The site on this target, a TetR family transcriptional regulator from Reinekea, poses a problem of mixed chemistry. Aromatic and aliphatic side chains lie among amides, carboxylates and exposed backbone, across both helices and loops. A binder has to cover the nonpolar surface without stranding the polar groups that it cuts off from water.

Target sequence: MTDKRTQLINAATDLFAREGFWNTSTARIAKHAGVATGTLFNYFASKEALIDAVYVEIKTRVADATLPGLPDLNDTVACFNHFWCTYIRWGVDNPIEHDLLQQMKLANMASQEAETQLHQQFAVMGQLLEHFSRLDNTVAVPLPYMIKLIFAQLEVAIDSAIDANLTGAALQQHIDTGFAIALRSLTIN

Starting design, a 67-residue minibinder: SRLMRLLIVLENRRQELDAAVADLRAFEARPDGDDDPEGKRRRQQRVIDAYYEFKAAERAVSRELRQ

Predicted structure:
Amino acid sequence: MTDKRTQLINAATDLFAREGFWNTSTARIAKHAGVATGTLFNYFASKEALIDAVYVEIKTRVADATLPGLPDLNDTVACFNHFWCTYIRWGVDNPIEHDLLQQMKLANMASQEAETQLHQQFAVMGQLLEHFSRLDNTVAVPLPYMIKLIFAQLEVAIDSAIDANLTGAALQQHIDTGFAIALRSLTIN
Amino acid sequence: SRLMRLLIVLENRRQELDAAVADLRAFEARPDGDDDPEGKRRRQQRVIDAYYEFKAAERAVSRELRQ
Repeated sequence: MTDKRTQLINAATDLFAREGFWNTSTARIAKHAGVATGTLFNYFASKEALIDAVYVEIKTRVADATLPGLPDLNDTVACFNHFWCTYIRWGVDNPIEHDLLQQMKLANMASQEAETQLHQQFAVMGQLLEHFSRLDNTVAVPLPYMIKLIFAQLEVAIDSAIDANLTGAALQQHIDTGFAIALRSLTIN
Repeated sequence: SRLMRLLIVLENRRQELDAAVADLRAFEARPDGDDDPEGKRRRQQRVIDAYYEFKAAERAVSRELRQ
């Protein structure tokens, strides 16, 4: 049984994705969740707090999809491949959450407090990226630029897979081809 | 051609999205930006609207290329 807090977050995610953040009332979110409006405010003091909770929840689901099964952390290419594959599969399997996450990042919808709350969950990925950036055959660009380039390529891979309705072996081939391109773009050879 | 018209729309939507994001970032960088929460919300909504239009244009190009 999904608890009421999670029911409210799921309802908010769905309604924010369909109608936007400021057009969606907390009363409508509560109704969509099957929860009384007063109960919503027991969990979230404001719509802004609910927006933060949606952001944190989506990012937590990304962490849960991408961090398990990481190979030996010294094998940086294998770790990158693992994240590449699992992130794309998460985005293809969760297009509404993925799309909303991109909107929230572009519009700076989440508070700094929400970002701070997520820091520890993603610390290992930060360490892996820093290690990768220091390798002799890695392109010499600032780490923030490298991160933007990786995510731009991940977004292209997810969007094209959804648009083409790729599944099964075709999806795996698409993921593998995209990884080869992404790795080549980040290495000096 | 139809593909060329779709590509022009896509580029216009990309420019509109970039402009909306730049405007929000400039607003957030102002020392007095926090004094105008409605101004921030309007800019956030403009980014979200522009993002939707850009993604719709991308999908239209993708559909055309598959034909």

All structures here are computed, as is every verdict on whether a mutation helps, hurts or preserves binding; nothing is measured.

At the start, the binder's first helix sets Leu24, Arg25 and Glu28 against target Ala107, Leu106 and Asn108, respectively. Its second helix runs from Arg41, on target Trp22, through Gln44, Val47, Ile48 and Tyr51, to Lys55 and Arg66, which meet target Asp159 and Asp163.

## Mutant 1

With L7M+R41H+I48V, predicted binding rises over the starting design. In the second helix, His41 still rests on target Trp22 but gives up the arginine's salt bridge to target Glu48. The smaller Val48 keeps target Phe21 and lets go of Ala107, while binder Gln44 gains a hydrogen bond to target Trp22.

Position 7, in the first helix, has no lasting contact before or after, so the other mutations are likelier causes, though none is isolated. All three carry forward, and this design becomes the incumbent, the best so far.

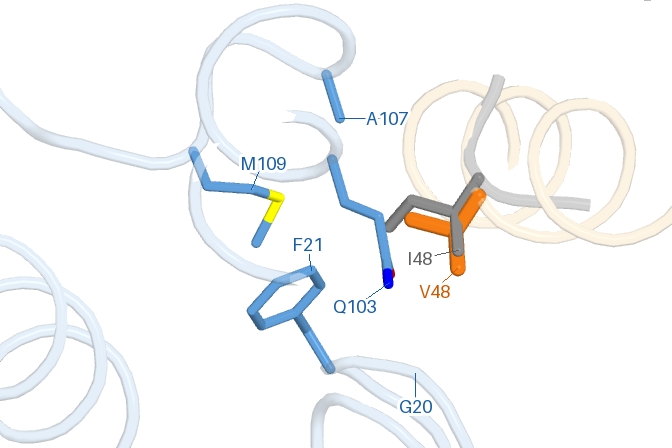
I48V near target Phe21 and Ala107, with the old side chain gray, the new one orange and target residues blue. These views use one predicted model apiece and draw its polar contacts as dashes; the text counts only contacts that most of the models share.

## Mutant 2

Compared with the incumbent, Q44F+Y52S+R66V produces far looser predicted binding. The mutant cannot be placed reliably on the target, so only the old contacts offer clues. Binder Gln44 hydrogen-bonds to target Trp22 and the backbone of Ala107 and Asn108, which phenylalanine cannot do. Binder Tyr52 bonds to the target backbone at Ala17 and Arg18, and Arg66 at Asp163. Any of these losses could matter.

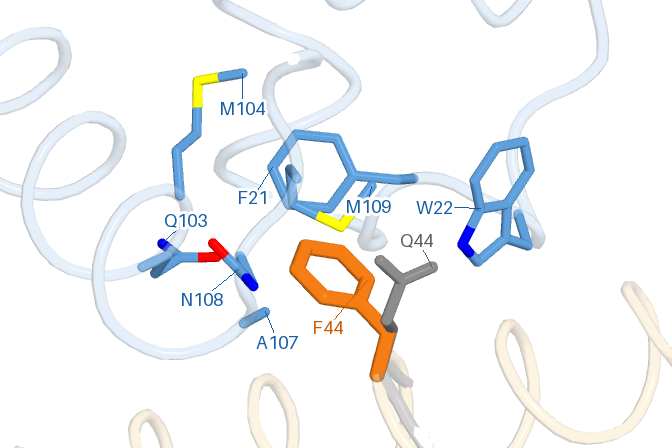
Q44F laid onto the earlier pose, beside target Trp22, Ala107 and Asn108.

## Mutant 3

The change is V21Q+Q44W+S62K, and the modelled hold on the target is far looser. No dependable complex emerges. Binder Val21 and Ser62 only graze target Leu106 and Asp163, so suspicion falls on the bulky indole at 44, which probably cannot reproduce the glutamine's bonds. The other mutations may contribute.

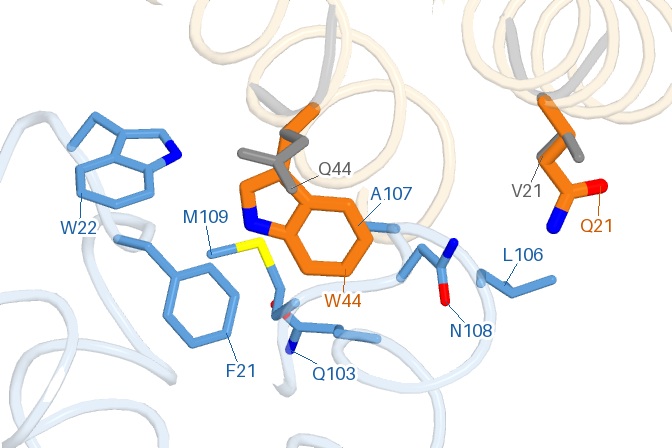
Q44W and V21Q laid onto the earlier pose, near target Trp22, Leu106 and Ala107.

## Mutant 4

H41Y+Q45N+Y51M is predicted to reduce affinity sharply, and its bound position is uncertain. In the incumbent, Tyr51 lies against target Asp99, Gln102, Gln103 and Leu106 and hydrogen-bonds to Asp99. Methionine offers neither the ring nor the hydroxyl. That is a plausible cause, although binder positions 41 and 45, both near target Trp22, change too.

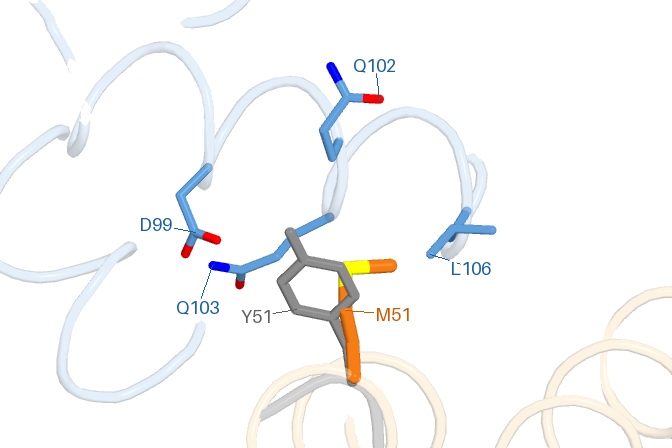
Y51M laid onto the earlier pose, among target Asp99, Gln102, Gln103 and Leu106.

## Mutant 5

With R25F alone, computed binding drops steeply. Arg25, in the binder's first helix, hydrogen-bonds to the backbone of target Leu106, and with phenylalanine there no convincing arrangement is found. The position appears to need a long, flexible hydrogen-bond donor, though the ring's shape could also be at fault.

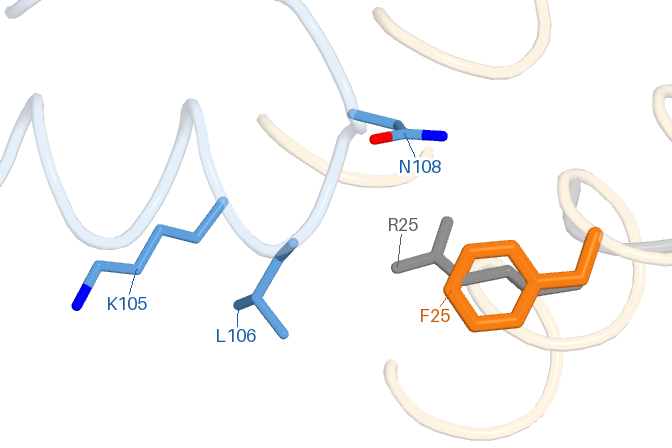
R25F laid onto the earlier pose, near target Lys105, Leu106 and Asn108.

## Mutant 6

Against the incumbent, V21I produces about equivalent predicted binding. The added carbon turns a glancing touch on target Leu106 into proper packing, but the extra contact brings no evident benefit. The binder keeps Val21.

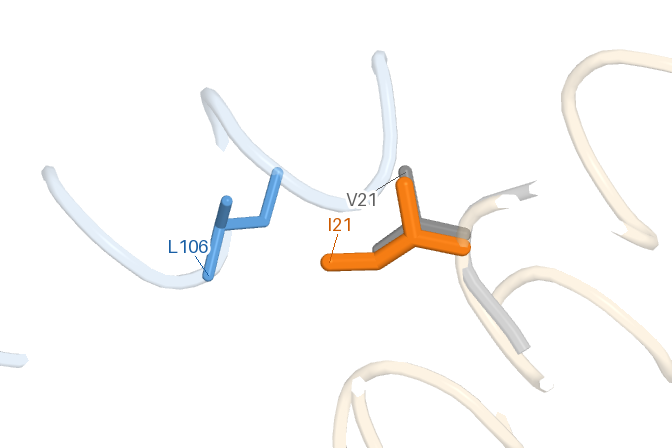
V21I beside target Leu106.

## Mutant 7

The mutations are V21I+E28D+H41R, and the expected hold is looser. Ile21 again meets target Leu106, while the shorter Asp28 keeps its hydrogen bond to target Asn108 but loses the packing. Arg41 restores the salt bridge to target Glu48. Binder Gln45 now leans on target Trp22, and binder Gln44 loses its bond to that residue.

Since V21I alone is neutral, the cost probably lies at 28 or 41. The recovered salt bridge is not enough to offset it.

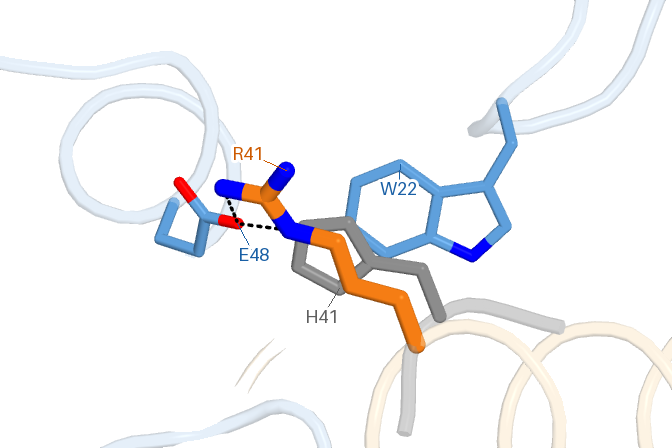
H41R with target Trp22 and Glu48.

## Mutant 8

Y52H is predicted to enhance affinity. Tyrosine at this second-helix position lies against target Ala17 and bonds to the backbone of Ala17 and Arg18. Histidine retains only the Ala17 bond from that set and adds a bond to target Gln103. Its compact ring, able both to donate and to accept, seems well suited to bridging these partners. Y52H is carried into the new incumbent.

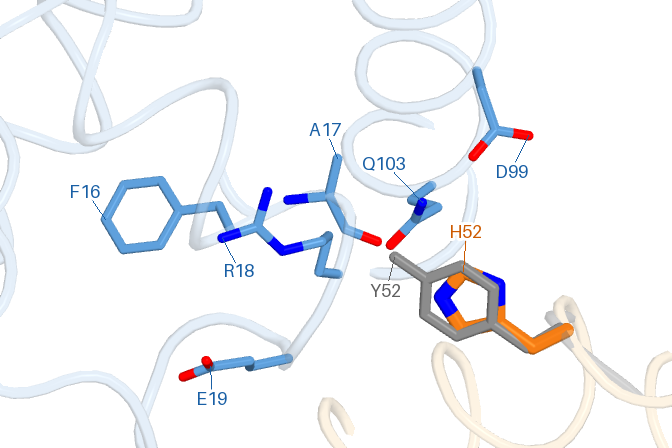
Y52H near target Ala17, Arg18 and Gln103.

## Mutant 9

With E58G, modelled binding holds about steady. Binder Glu58 sits near the like charge of target Asp159, whereas glycine makes no lasting contact. Relief of that repulsion may be small, or cancelled by glycine's poor helix propensity. The incumbent keeps Glu58.

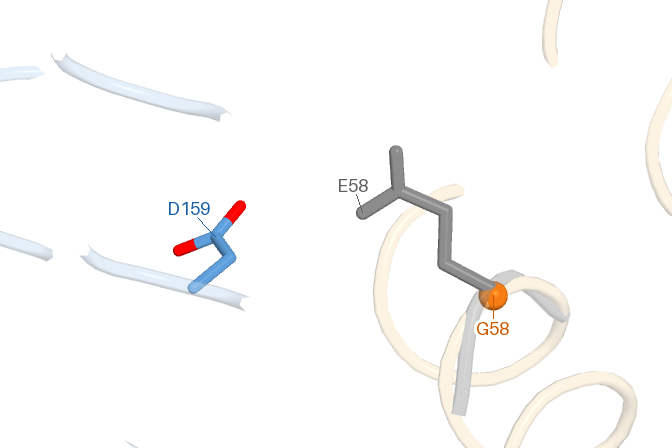
E58G near target Asp159.

## Mutant 10

R66D gives predicted binding roughly equivalent to the incumbent's. Near the binder's C terminus, the arginine's hydrogen bond to the backbone of target Asp163 gives way to a faint touch on Asp163 and Ala164. Tolerance of a charge reversal suggests that this contact contributes little. The mutation is not kept.

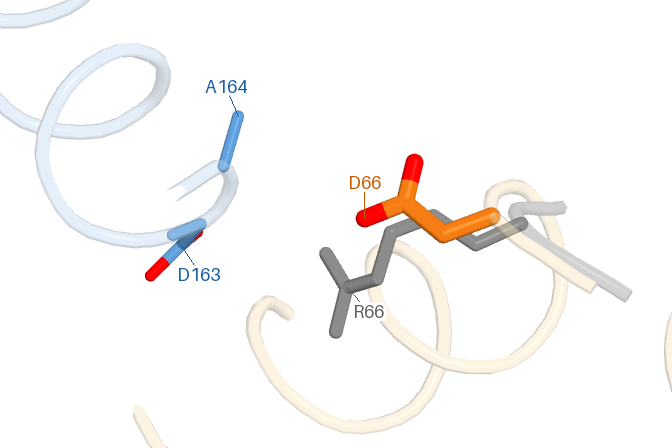
R66D beside target Asp163 and Ala164.

## Mutant 11

The change is L17Y+Y51H+R66H, and the computed hold is much looser, with no trustworthy bound structure. Binder position 66 has just tolerated aspartate, which points toward the other sites. His51 may be too short to reach target Asp99 as tyrosine does, and Tyr17 may crowd target Leu106, where the binder's leucine normally rests.

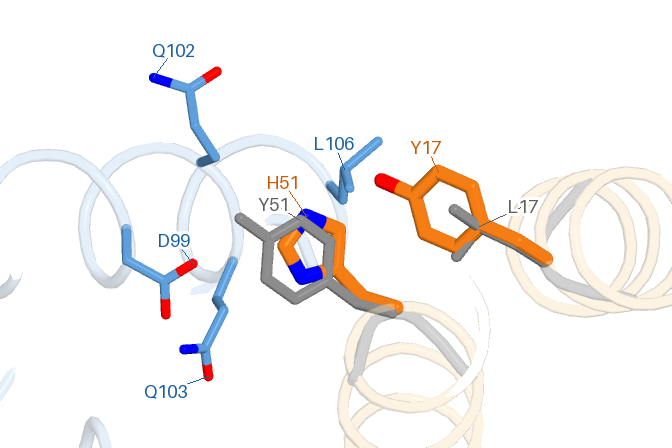
Y51H and L17Y laid onto the earlier pose, near target Asp99, Gln102, Gln103 and Leu106.

## Mutant 12

R25Q+V47I+V48A is expected to reduce affinity greatly. Gln25 loses the arginine's bond to the backbone of target Leu106 and finds no stable substitute. Ile47 still covers target Leu106 and Ala107, and Ala48 still meets target Phe21. New contacts from binder Gln44 and Gln45, to target Ala107 and Trp22, do not compensate.

The loss at 25 echoes R25F, although the altered side-chain sizes at 47 and 48 may share the blame.

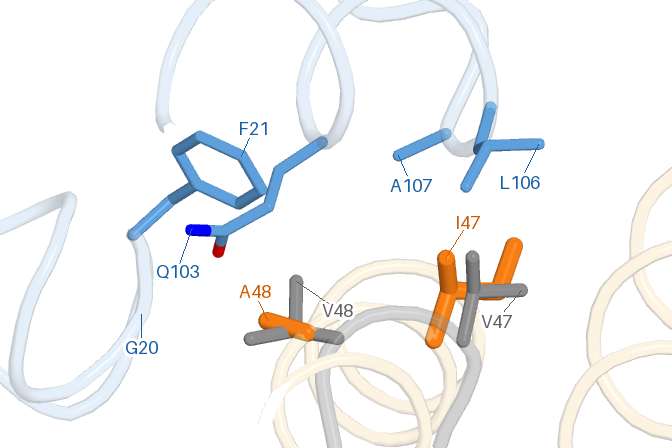
V48A and V47I near target Phe21, Leu106 and Ala107.

## Mutant 13

With H41L+Y51M+H52W, predicted binding falls a long way, and no reliable placement results. The mutations remove the binder's ring on target Trp22, its hydroxyl on target Asp99, and its imidazole between target Ala17 and Gln103. Their effects cannot be separated.

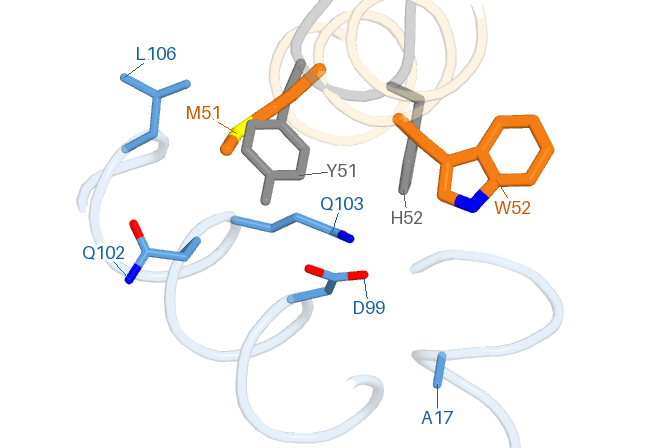
Y51M and H52W near target Ala17, Asp99 and Gln103.

## Mutant 14

Set against the incumbent, E28D produces much the same modelled binding. The shorter side chain now only brushes target Asn108, losing the hydrogen bond and packing, while binder Gln44 settles against target Ala107. Glu28 stays, but its contact looks dispensable. This makes H41R the likeliest culprit in mutant 7, although that comparison predates Y52H.

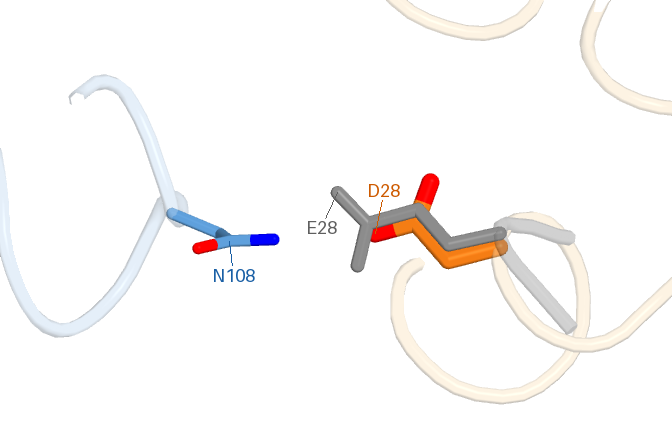
E28D beside target Asn108.

## Mutant 15

The mutation is V48M, and the predicted hold is far looser. Methionine keeps the contact with target Phe21 and extends to Gly20 and Gln103. Binder Gln44 also gains packing on target Ala107, and binder Arg66 a salt bridge to target Asp163. These gains do not explain the result. One possibility is that the long, flexible chain fits awkwardly in a space suited to valine.

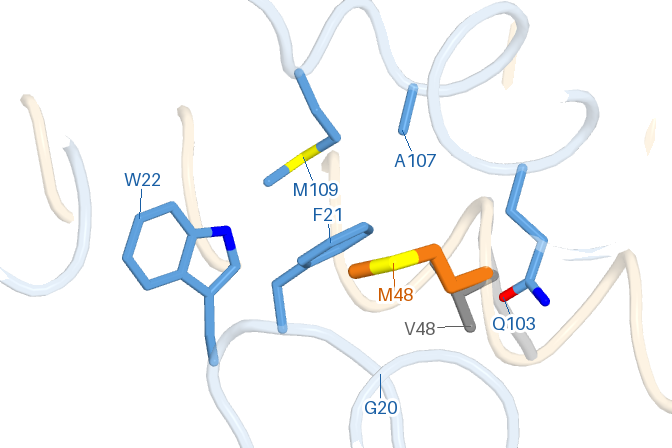
V48M near target Gly20, Phe21 and Gln103.

## Mutant 16

H41F is computed to lower affinity. Phenylalanine still lies on target Trp22, and binder Gln45 joins it there. Binder Gln44 gains packing on target Ala107 but loses its bond to Trp22 and its contact with Met109, while binder His52 loses its bond to target Ala17. As with arginine at 41, the cost may come from unsettling nearby hydrogen bonds.

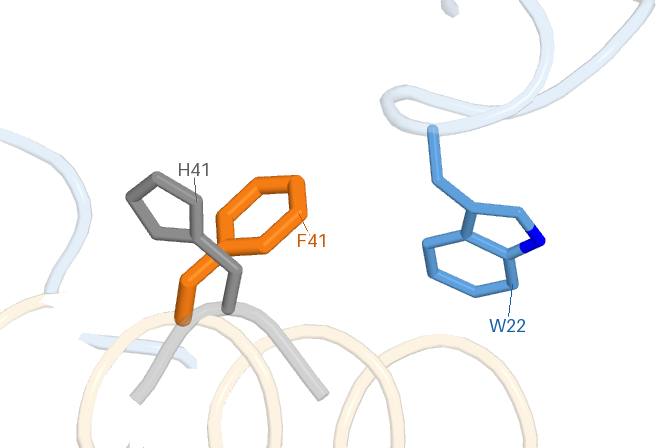
H41F against target Trp22.

## Mutant 17

With L10R+V21I+Y51R, modelled binding drops heavily, leaving no well-defined complex. V21I is neutral on its own in mutant 6. Arg51 could in principle pair with target Asp99, but probably cannot replace the tyrosine's ring packing. Binder Leu10 has no steady target contact, yet a charge there might disturb the binder's own fold.

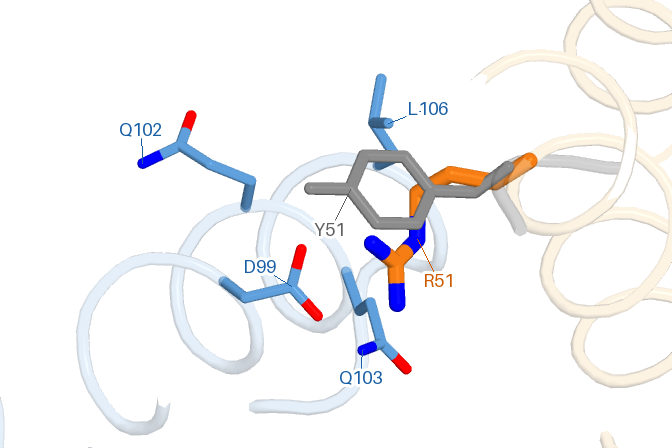
Y51R laid onto the earlier pose, among target Asp99, Gln102, Gln103 and Leu106.

## Mutant 18

Relative to the incumbent, L17M+L24M+E58M produces looser predicted binding. Met17 and Met24 preserve the leucines' contacts with target Leu106 and Ala107, and Met58 removes the like charge near target Asp159. Binder Lys55 gains a salt bridge to target Asp99, but binder Arg25 loses its bond to the Leu106 backbone. That loss may outweigh the better charge pairing, though no single mutation can be blamed.

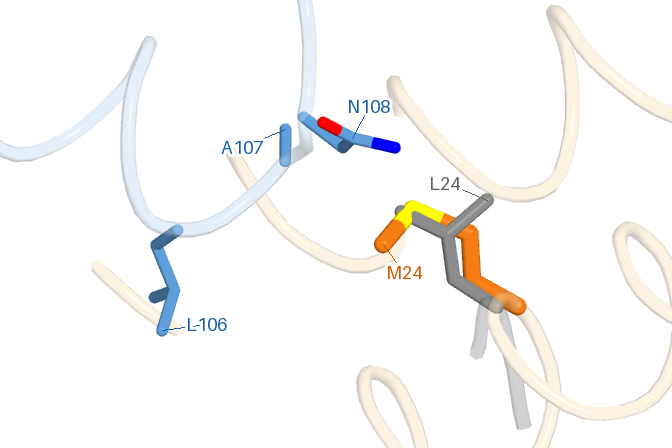
L24M near target Leu106, Ala107 and Asn108.

## The resulting design

The best design overall is mutant 8, which carries L7M+R41H+I48V+Y52H. It is predicted to bind far better than the start, and its interface is modelled with confidence.

Final sequence: SRLMRLMIVLENRRQELDAAVADLRAFEARPDGDDDPEGKHRRQQRVVDAYHEFKAAERAVSRELRQ

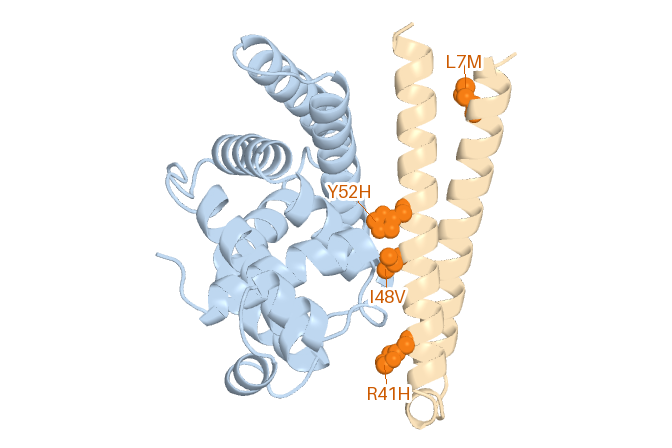
The whole final complex, with the target pale blue, the binder pale orange and the side chains that differ from the start as orange spheres.

## What this target wants

The predictions favor well-placed hydrogen bonds around compact nonpolar packing. Single mutations give the clearest evidence, supporting binder Arg25 to reach the backbone of target Leu106, His41 against target Trp22, Val48 on target Phe21, and His52 between target Ala17 and Gln103.

They also favor keeping the amide of binder Gln44, between target Trp22 and Ala107, and the ring and hydroxyl of binder Tyr51, by target Asp99 and Leu106. Every mutant that replaces either fares far worse, though always with other mutations present. Binder Leu17, Leu24 and Val47 supply aliphatic cover for target Leu106 and Ala107, and binder Lys55 pairs with target Asp159, but none of these is tested alone.

Binder positions 21, 28, 58 and 66 each tolerate the single substitution tried, without gain. The changes to avoid are those that cost the backbone bond at 25, put phenylalanine or probably arginine at 41, or lengthen 48 to methionine. Extra packing or an added salt bridge does not by itself promise tighter predicted binding, least of all when the hydrogen bonds of binder Arg25, Gln44 or His52 are lost in exchange.